Exposed hydrophobic side chains, backbone polar groups and charged residues lie close together on this site, so a binder has to cover the greasy parts without leaving the polar ones buried and unpaired. The target is a putative phage tail assembly chaperone from Escherichia coli, possibly just one domain of it, and the binder is an antibody Fv.

Target sequence: MTFIPTVKAYNDLQNDFMPDNKIAPLKNYLRRIVIKEHRDLLNQLLEKPGMPASLATAVNNEFVPEVEITVKK

Starting Fv: VH: EVQLVESGGGLVQPGGSLRLSCAASGFTSSRSMSHWVRQAPGKGLEWVAGIYHGDSKTYYADSVKGRFTISADTSKNTAYLQMNSLRAEDTAVYYCARSEGLYFWTPIYWGQGTLVTVSS VL: DIQMTQSPSSLSASVGDRVTITCRASQDVFNFLAWYQQKPGKAPKLLISWASRLQSGVPSRFSGSGSGTDFTLTISSLQPEDFATYYCQQTFDTTSTFGQGTKVEIK

Numbering is sequential along each chain rather than following an antibody scheme. The structures are predictions and every outcome is inferred from them, with nothing measured. Residues marked heavy-chain or light-chain belong to the Fv, as do all changes; unmarked residues belong to the target. The site combines a loop from Phe17 to Asp20 with neighbouring helices. Each candidate is made from, and compared with, the parent, which is the best design up to that point.

The first candidate is heavy-chain Leu102Tyr, in CDR-H3, where the leucine packs against Tyr10, Leu13, Gln14 and Phe17. The change is predicted to be neutral, and the parent stays. The tyrosine trades Tyr10 for Leu26, while light-chain Arg53 gains hydrogen bonds to Asn61 and the Val64 backbone. This largely hydrophobic patch seems to accept a ring without rewarding it.

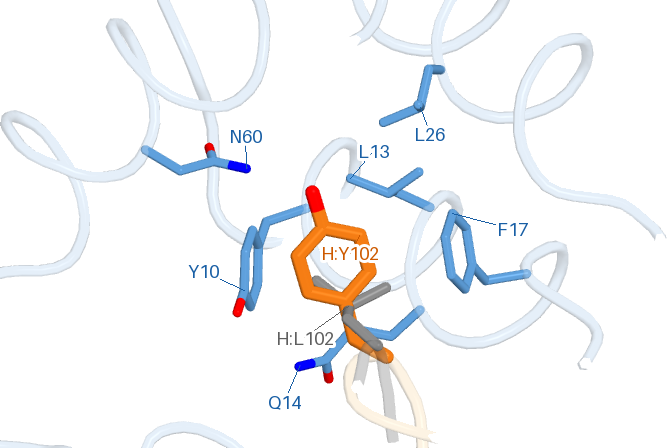
Heavy-chain Leu102Tyr with Tyr10, Leu13, Gln14, Phe17 and Leu26, showing the old side chain in gray, the new one in orange and target residues in blue. These views use one predicted model apiece and draw its polar contacts as dashes; only those that persist from model to model count as bonds in the text.

Light-chain Phe30Gln replaces a CDR-L1 ring that rests on Pro49 and Gly50. The modelled interface improves, and this candidate becomes the parent. The glutamine touches only Gly50, so added contact does not explain the gain. A polar side chain may suit a spot that offers a ring little burial.

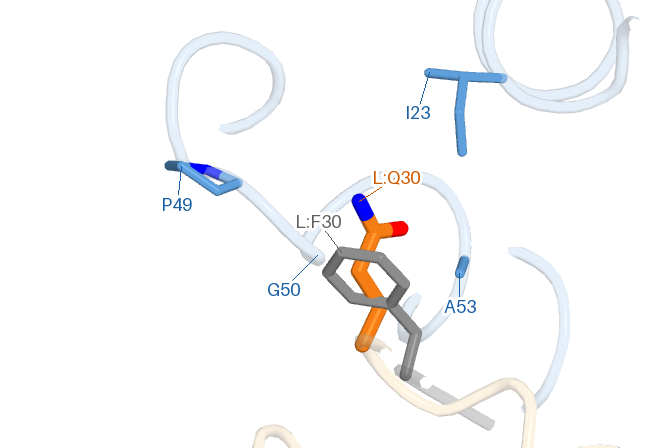
Light-chain Phe30Gln beside Pro49, Gly50 and Ala53.

Heavy-chain Leu102Arg puts a charge in place of the leucine lying on Tyr10, Leu13, Gln14 and Phe17. It is predicted to be deleterious and is dropped. The arginine hydrogen-bonds to Tyr10 and Gln14 and still meets Phe17, but loses Leu13. The new bonds probably do not repay the cost of drawing a charged group out of water onto this patch.

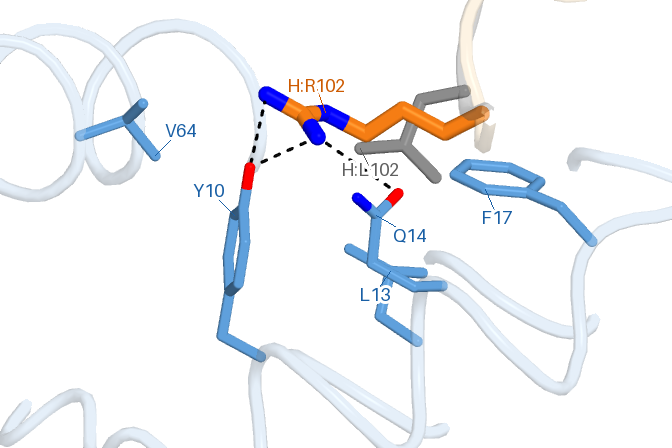
Heavy-chain Leu102Arg among Tyr10, Leu13, Gln14 and Phe17.

Heavy-chain Tyr52Ile is next combined with light-chain Gln30Asn/Phe92Ile. In the parent, the CDR-H2 tyrosine covers Met18 and Pro19, the glutamine touches Gly50, and the CDR-L3 phenylalanine bonds to Lys22 through its backbone. The modelled interface deteriorates sharply, and the parent stands. No reliable pose emerges, so the loss cannot be traced to any one change or contact.

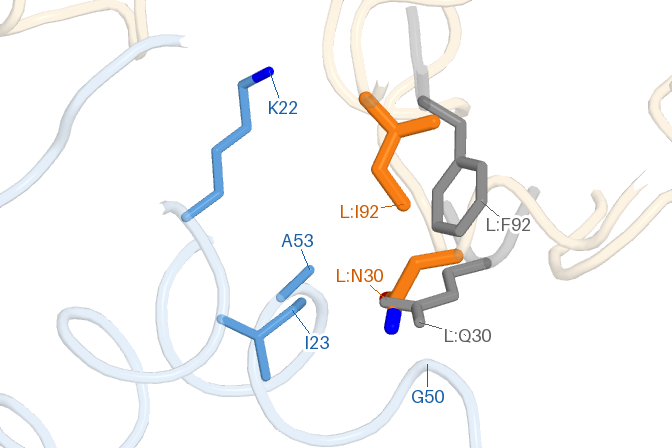
Light-chain Gln30Asn/Phe92Ile near Lys22, Ile23, Gly50 and Ala53.

Heavy-chain Met33Val/Phe104Lys/Trp105Met alters three residues that pack on Pro19. The phenylalanine also covers Phe17 and Met18, and the tryptophan hydrogen-bonds to the Pro19 backbone. The set is predicted to be deleterious and is not kept. The lysine retains the packing and bonds to the backbone of Gln14 and Phe17, while heavy-chain Arg31 loses those same bonds and gains one to Asn15. The valine only grazes Pro19, the methionine packs there without a hydrogen bond, and heavy-chain Tyr52 loses touch with the proline. Although light-chain Thr94 now reaches Pro19, a looser enclosure of that residue is a plausible cause.

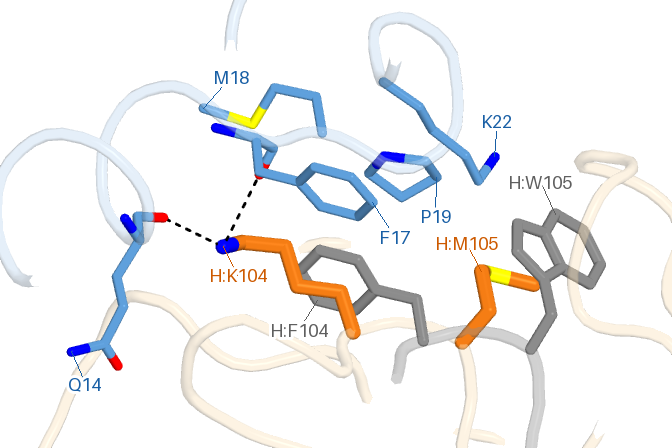
Heavy-chain Phe104Lys/Trp105Met with Gln14, Phe17, Met18 and Pro19.

In heavy-chain Tyr52Phe/Ser99Gly/Phe104Gln, the outgoing tyrosine lies on Met18 and Pro19, the serine has no lasting target contact, and the phenylalanine spans Phe17 to Pro19. The modelled interface improves, and all three changes pass into the new parent. Heavy-chain Phe52 preserves the ring's contacts, and heavy-chain Gly99 makes no steady ones. Heavy-chain Gln104 packs on Phe17 and Pro19 and hydrogen-bonds to the Phe17 backbone, while light-chain Arg53 gains a salt bridge with Glu66. Pairing an exposed backbone group with a neutral amide could help, but the changes' separate contributions are unknown.

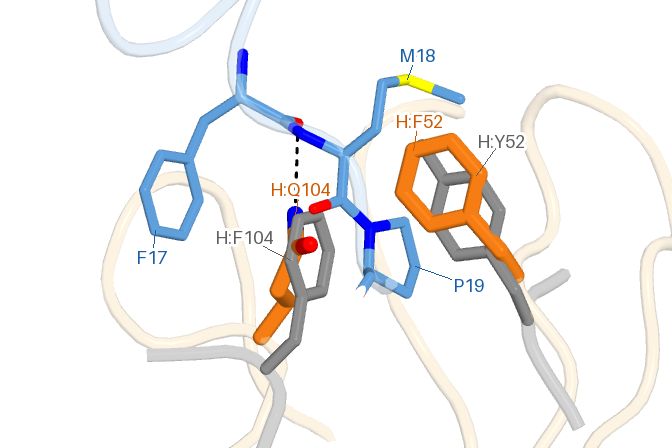
Heavy-chain Tyr52Phe/Phe104Gln around Phe17, Met18 and Pro19.

Another candidate joins heavy-chain Tyr59Ser/Tyr103His with light-chain Phe32Pro. The tyrosines respectively pack on Pro19 and brush Tyr10, and the phenylalanine sits against Lys22, Ile23 and Ala53. Together the changes are predicted to be strongly deleterious, so none is retained. The complex has no dependable pose. Removing two packing rings could be responsible, as could proline's constraint on CDR-L1.

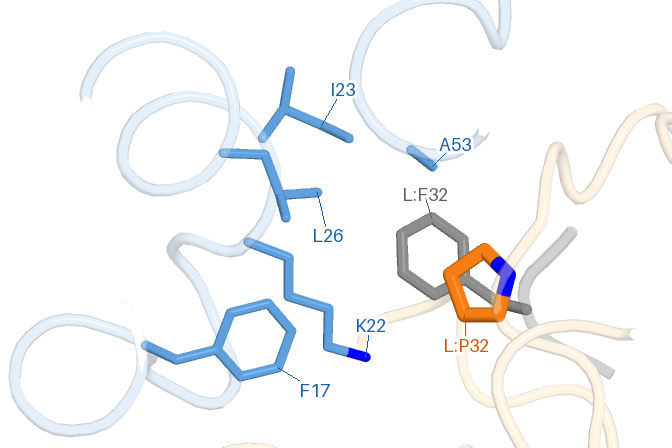
Light-chain Phe32Pro near Phe17, Lys22, Ile23, Leu26 and Ala53.

Heavy-chain Asp55Phe swaps a CDR-H2 carboxylate that hardly reaches Met18 for a ring. The modelled interface deteriorates severely, and the aspartate stays. The ring does pack on Met18, as does heavy-chain Lys57, but light-chain Thr91 loses its backbone hydrogen bond to Kys22's position on the neighbouring helix. These shifts hardly account for so large a loss; the aspartate may help shape its own loop.

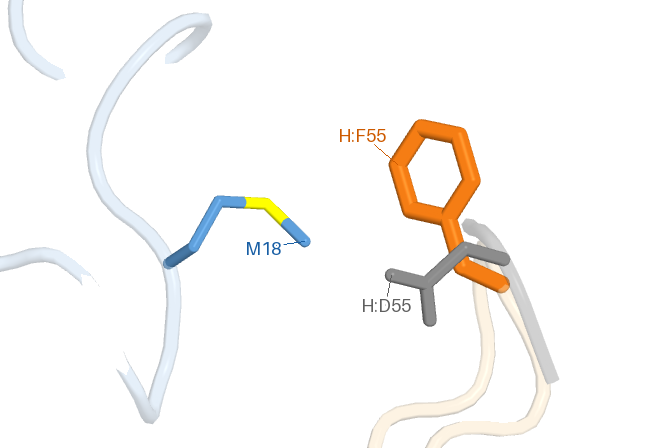
Heavy-chain Asp55Phe next to Met18.

Heavy-chain Phe52Trp/Asp55Tyr comes with light-chain Arg53Glu. The phenylalanine covers Met18 and Pro19, the aspartate skims Met18, and the arginine pairs with Glu66. A strongly deleterious effect is predicted, leaving the parent in place. With no trustworthy pose, both crowding near Met18 and repulsion from Glu66 remain conjectures.

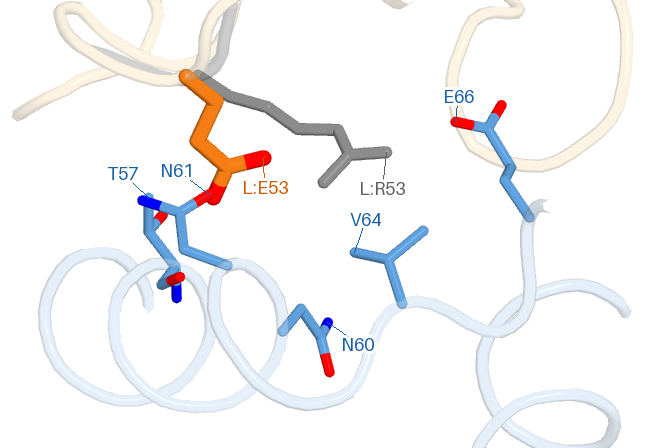
Light-chain Arg53Glu, laid onto the parent's pose, with Asn60, Asn61, Val64 and Glu66.

Heavy-chain Phe52Lys/Lys57Ala plus light-chain Trp50Gly replaces the ring on Met18 and Pro19, the salt-bridge partner of Asp20, and the CDR-L2 indole on Phe17 and Leu26. Here the modelled interface deteriorates greatly, and the candidate is discarded. The Fv cannot be placed with confidence, perhaps because three separate anchors go at once.

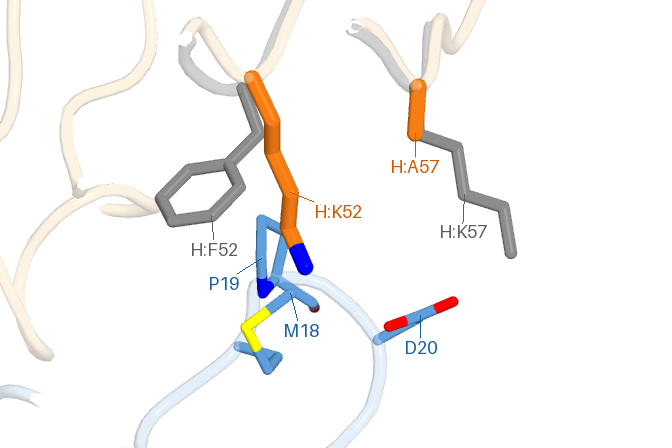
Heavy-chain Phe52Lys/Lys57Ala, laid onto the parent's pose, with Met18, Pro19 and Asp20.

Heavy-chain Arg31Trp/Asp55Glu/Tyr59Phe includes a CDR-H1 arginine that now packs on Asn15 and bonds to the backbone of Asn15 and Phe17. The aspartate lies at the edge of Met18 and the tyrosine on Pro19. The combination is predicted to be highly deleterious and is set aside. Its pose is uncertain. Tryptophan is unlikely to reproduce arginine's several hydrogen bonds, but the other changes may matter too.

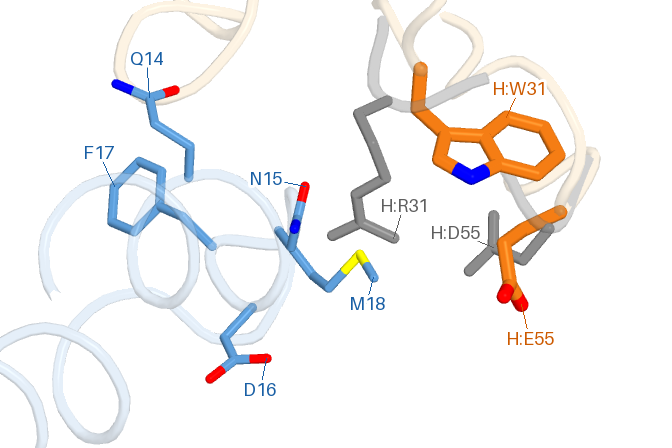
Heavy-chain Arg31Trp/Asp55Glu near Gln14, Asn15, Phe17 and Met18.

Heavy-chain Phe52Leu exchanges the ring over Met18 and Pro19 for a branched aliphatic group. The modelled interface deteriorates steeply, so phenylalanine remains. The leucine still touches both residues, heavy-chain Lys57 gains contact with Met18, and heavy-chain Arg31 stops packing on Asn15. The contacts say little about the size of the loss, but a flat aromatic face probably fits methionine and proline better.

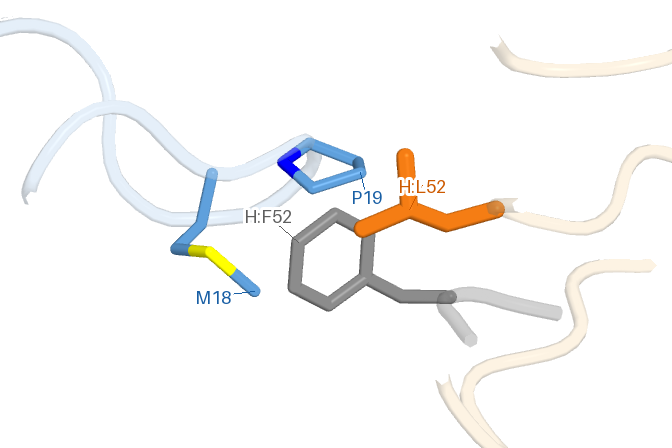
Heavy-chain Phe52Leu against Met18 and Pro19.

Heavy-chain Phe52Ile puts a beta-branched side chain in place of the same ring on Met18 and Pro19. This is predicted to be strongly deleterious, and the parent is unchanged. No credible pose is found. Hydrophobicity alone appears insufficient here, and the isoleucine could also have been enough to upset the earlier combination containing heavy-chain Tyr52Ile.

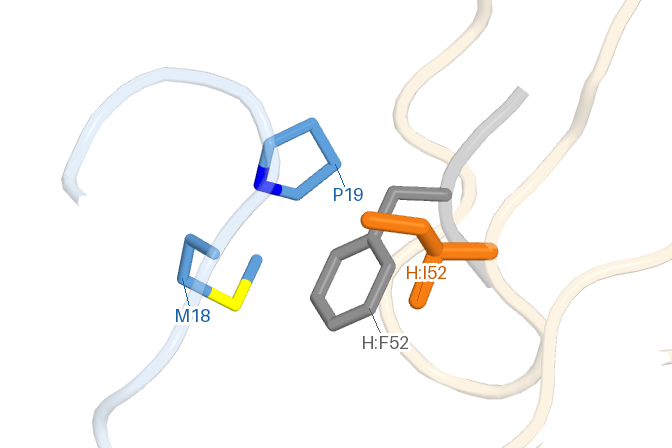
Heavy-chain Phe52Ile near Met18 and Pro19.

Heavy-chain Gln104Pro replaces the amide that bonds to the Phe17 backbone and packs on Phe17 and Pro19. The modelled interface deteriorates, and the glutamine is kept. Proline maintains the packing but cannot donate the hydrogen bond, and light-chain Thr91 loses its backbone bond to Lys22. The missing bonds or a more constrained CDR-H3 could explain the result.

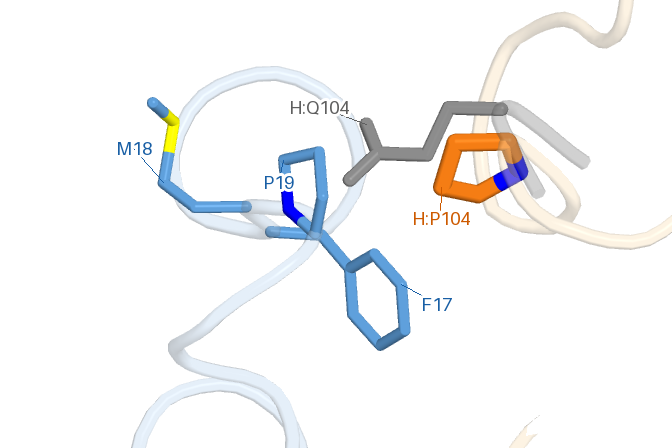
Heavy-chain Gln104Pro beside Phe17, Met18 and Pro19.

Heavy-chain Gly101Ala/Leu102Met is paired with light-chain Thr94Ser. The glycine grazes Gln14 and Phe17, the leucine occupies its patch from Tyr10 to Phe17, and the threonine packs on Asp20. The prediction is deleterious, and none of these carries forward. The alanine packs on Phe17, but the methionine only skims Tyr10, Gln14, Val64 and Glu66, and the serine just reaches Pro19 and Lys22. Heavy-chain Gln104 loses its packing, and heavy-chain Trp105 loses its Pro19 hydrogen bond while gaining contact with Phe17 and Met18. CDR-H3 seems to settle into a poorer arrangement.

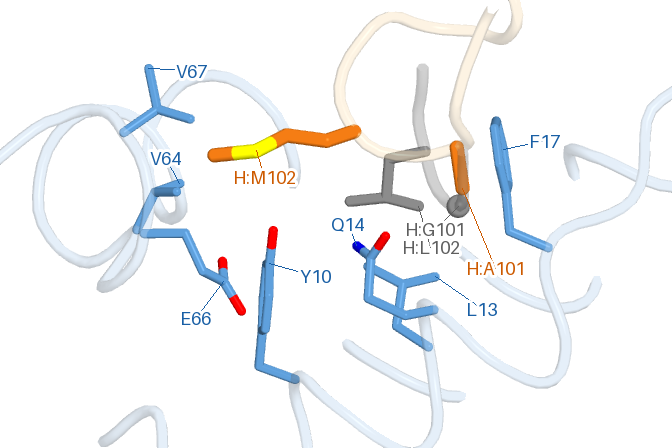
Heavy-chain Gly101Ala/Leu102Met with Tyr10, Leu13, Gln14, Phe17, Val64 and Glu66.

Heavy-chain Leu102Val accompanies light-chain Asn31Tyr/Phe92Asp. The leucine packs on Tyr10, Leu13, Gln14 and Phe17; the asparagine packs on Ala53 and bonds to its backbone and to Thr57; the phenylalanine's backbone bonds to Lys22. The modelled interface deteriorates drastically, and the parent holds. No well-defined pose results. Valine may be too short or tyrosine too bulky, but no change is isolated.

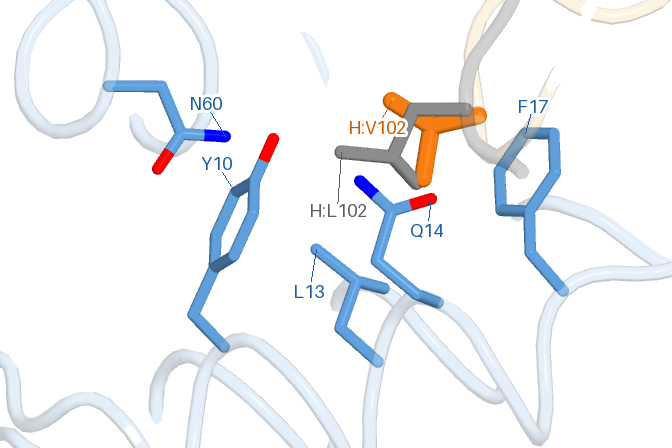
Heavy-chain Leu102Val near Tyr10, Leu13, Gln14 and Phe17.

Heavy-chain Ser56Gly/Tyr109Asn, at two positions without steady target contact, is combined with light-chain Asn31Thr, where the asparagine engages Ala53 and Thr57. The set is predicted to be beneficial and is adopted. The threonine gives up Ala53 but both bonds to and packs on Thr57, and light-chain Ser52 gains a hydrogen bond to Asn61. A compact hydroxyl side chain may seat well on this helix, although the heavy-chain changes, still out of contact, could contribute indirectly.

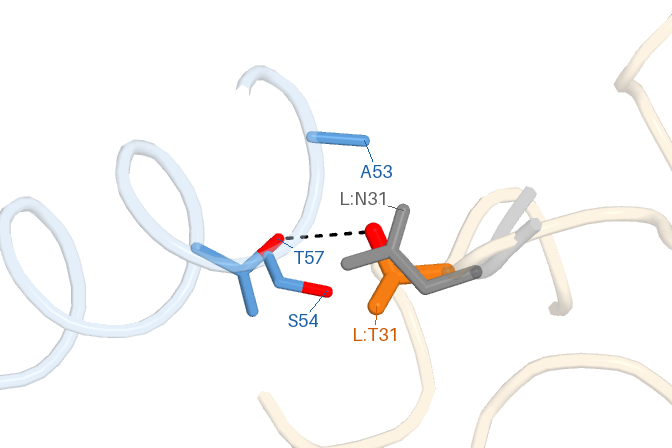
Light-chain Asn31Thr with Ala53, Ser54 and Thr57.

That candidate is the best overall. It carries heavy-chain Tyr52Phe/Ser56Gly/Ser99Gly/Phe104Gln/Tyr109Asn and light-chain Phe30Gln/Asn31Thr, and its modelled interface is confidently placed and greatly improved over the start.

Final Fv: VH: EVQLVESGGGLVQPGGSLRLSCAASGFTSSRSMSHWVRQAPGKGLEWVAGIFHGDGKTYYADSVKGRFTISADTSKNTAYLQMNSLRAEDTAVYYCARGEGLYQWTPINWGQGTLVTVSS VL: DIQMTQSPSSLSASVGDRVTITCRASQDVQTFLAWYQQKPGKAPKLLISWASRLQSGVPSRFSGSGSGTDFTLTISSLQPEDFATYYCQQTFDTTSTFGQGTKVEIK

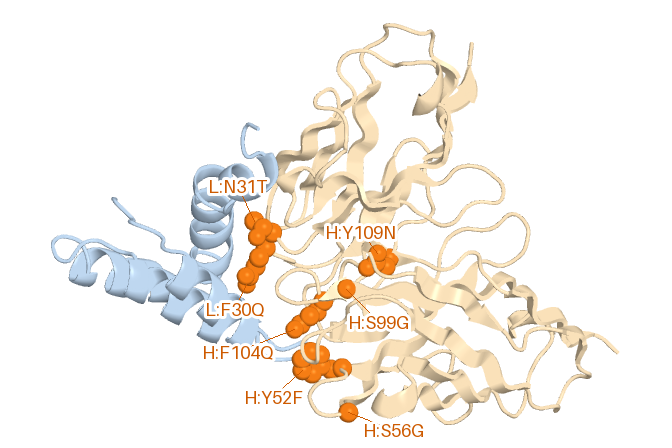
The whole final complex, with the target pale blue, the Fv pale orange and side chains that differ from the start as orange spheres.

The predictions favor a binder that encloses the Phe17 to Asp20 loop while pairing its polar groups. Heavy-chain position 52 wants a ring, phenylalanine or tyrosine, over Met18 and Pro19, with heavy-chain Met33, Tyr59 and Trp105 completing the packing around the proline. Heavy-chain Arg31, Gln104 and Trp105 bond to the target backbone, and heavy-chain Lys57 pairs with Asp20. Heavy-chain position 102 suits an uncharged, largely hydrophobic residue, leucine or tyrosine, against Leu13 and Phe17.

Across the rest of the site, the favored design keeps light-chain Phe32 against Lys22, Ile23 and Ala53, light-chain Trp50 against Phe17 and Leu26, and backbone bonds to Lys22 from light-chain Thr91 and Phe92. Polar residues line the edge: light-chain Gln30 at Gly50, light-chain Thr31 at Thr57, and light-chain Ser52 and Arg53 at Asn61 and Asn60. Many of these preferences rest on contacts and combined changes. The clearest predicted penalties, each seen alone, come from leucine or isoleucine at heavy-chain 52 and phenylalanine at heavy-chain 55, with smaller ones for arginine at heavy-chain 102 and proline at heavy-chain 104.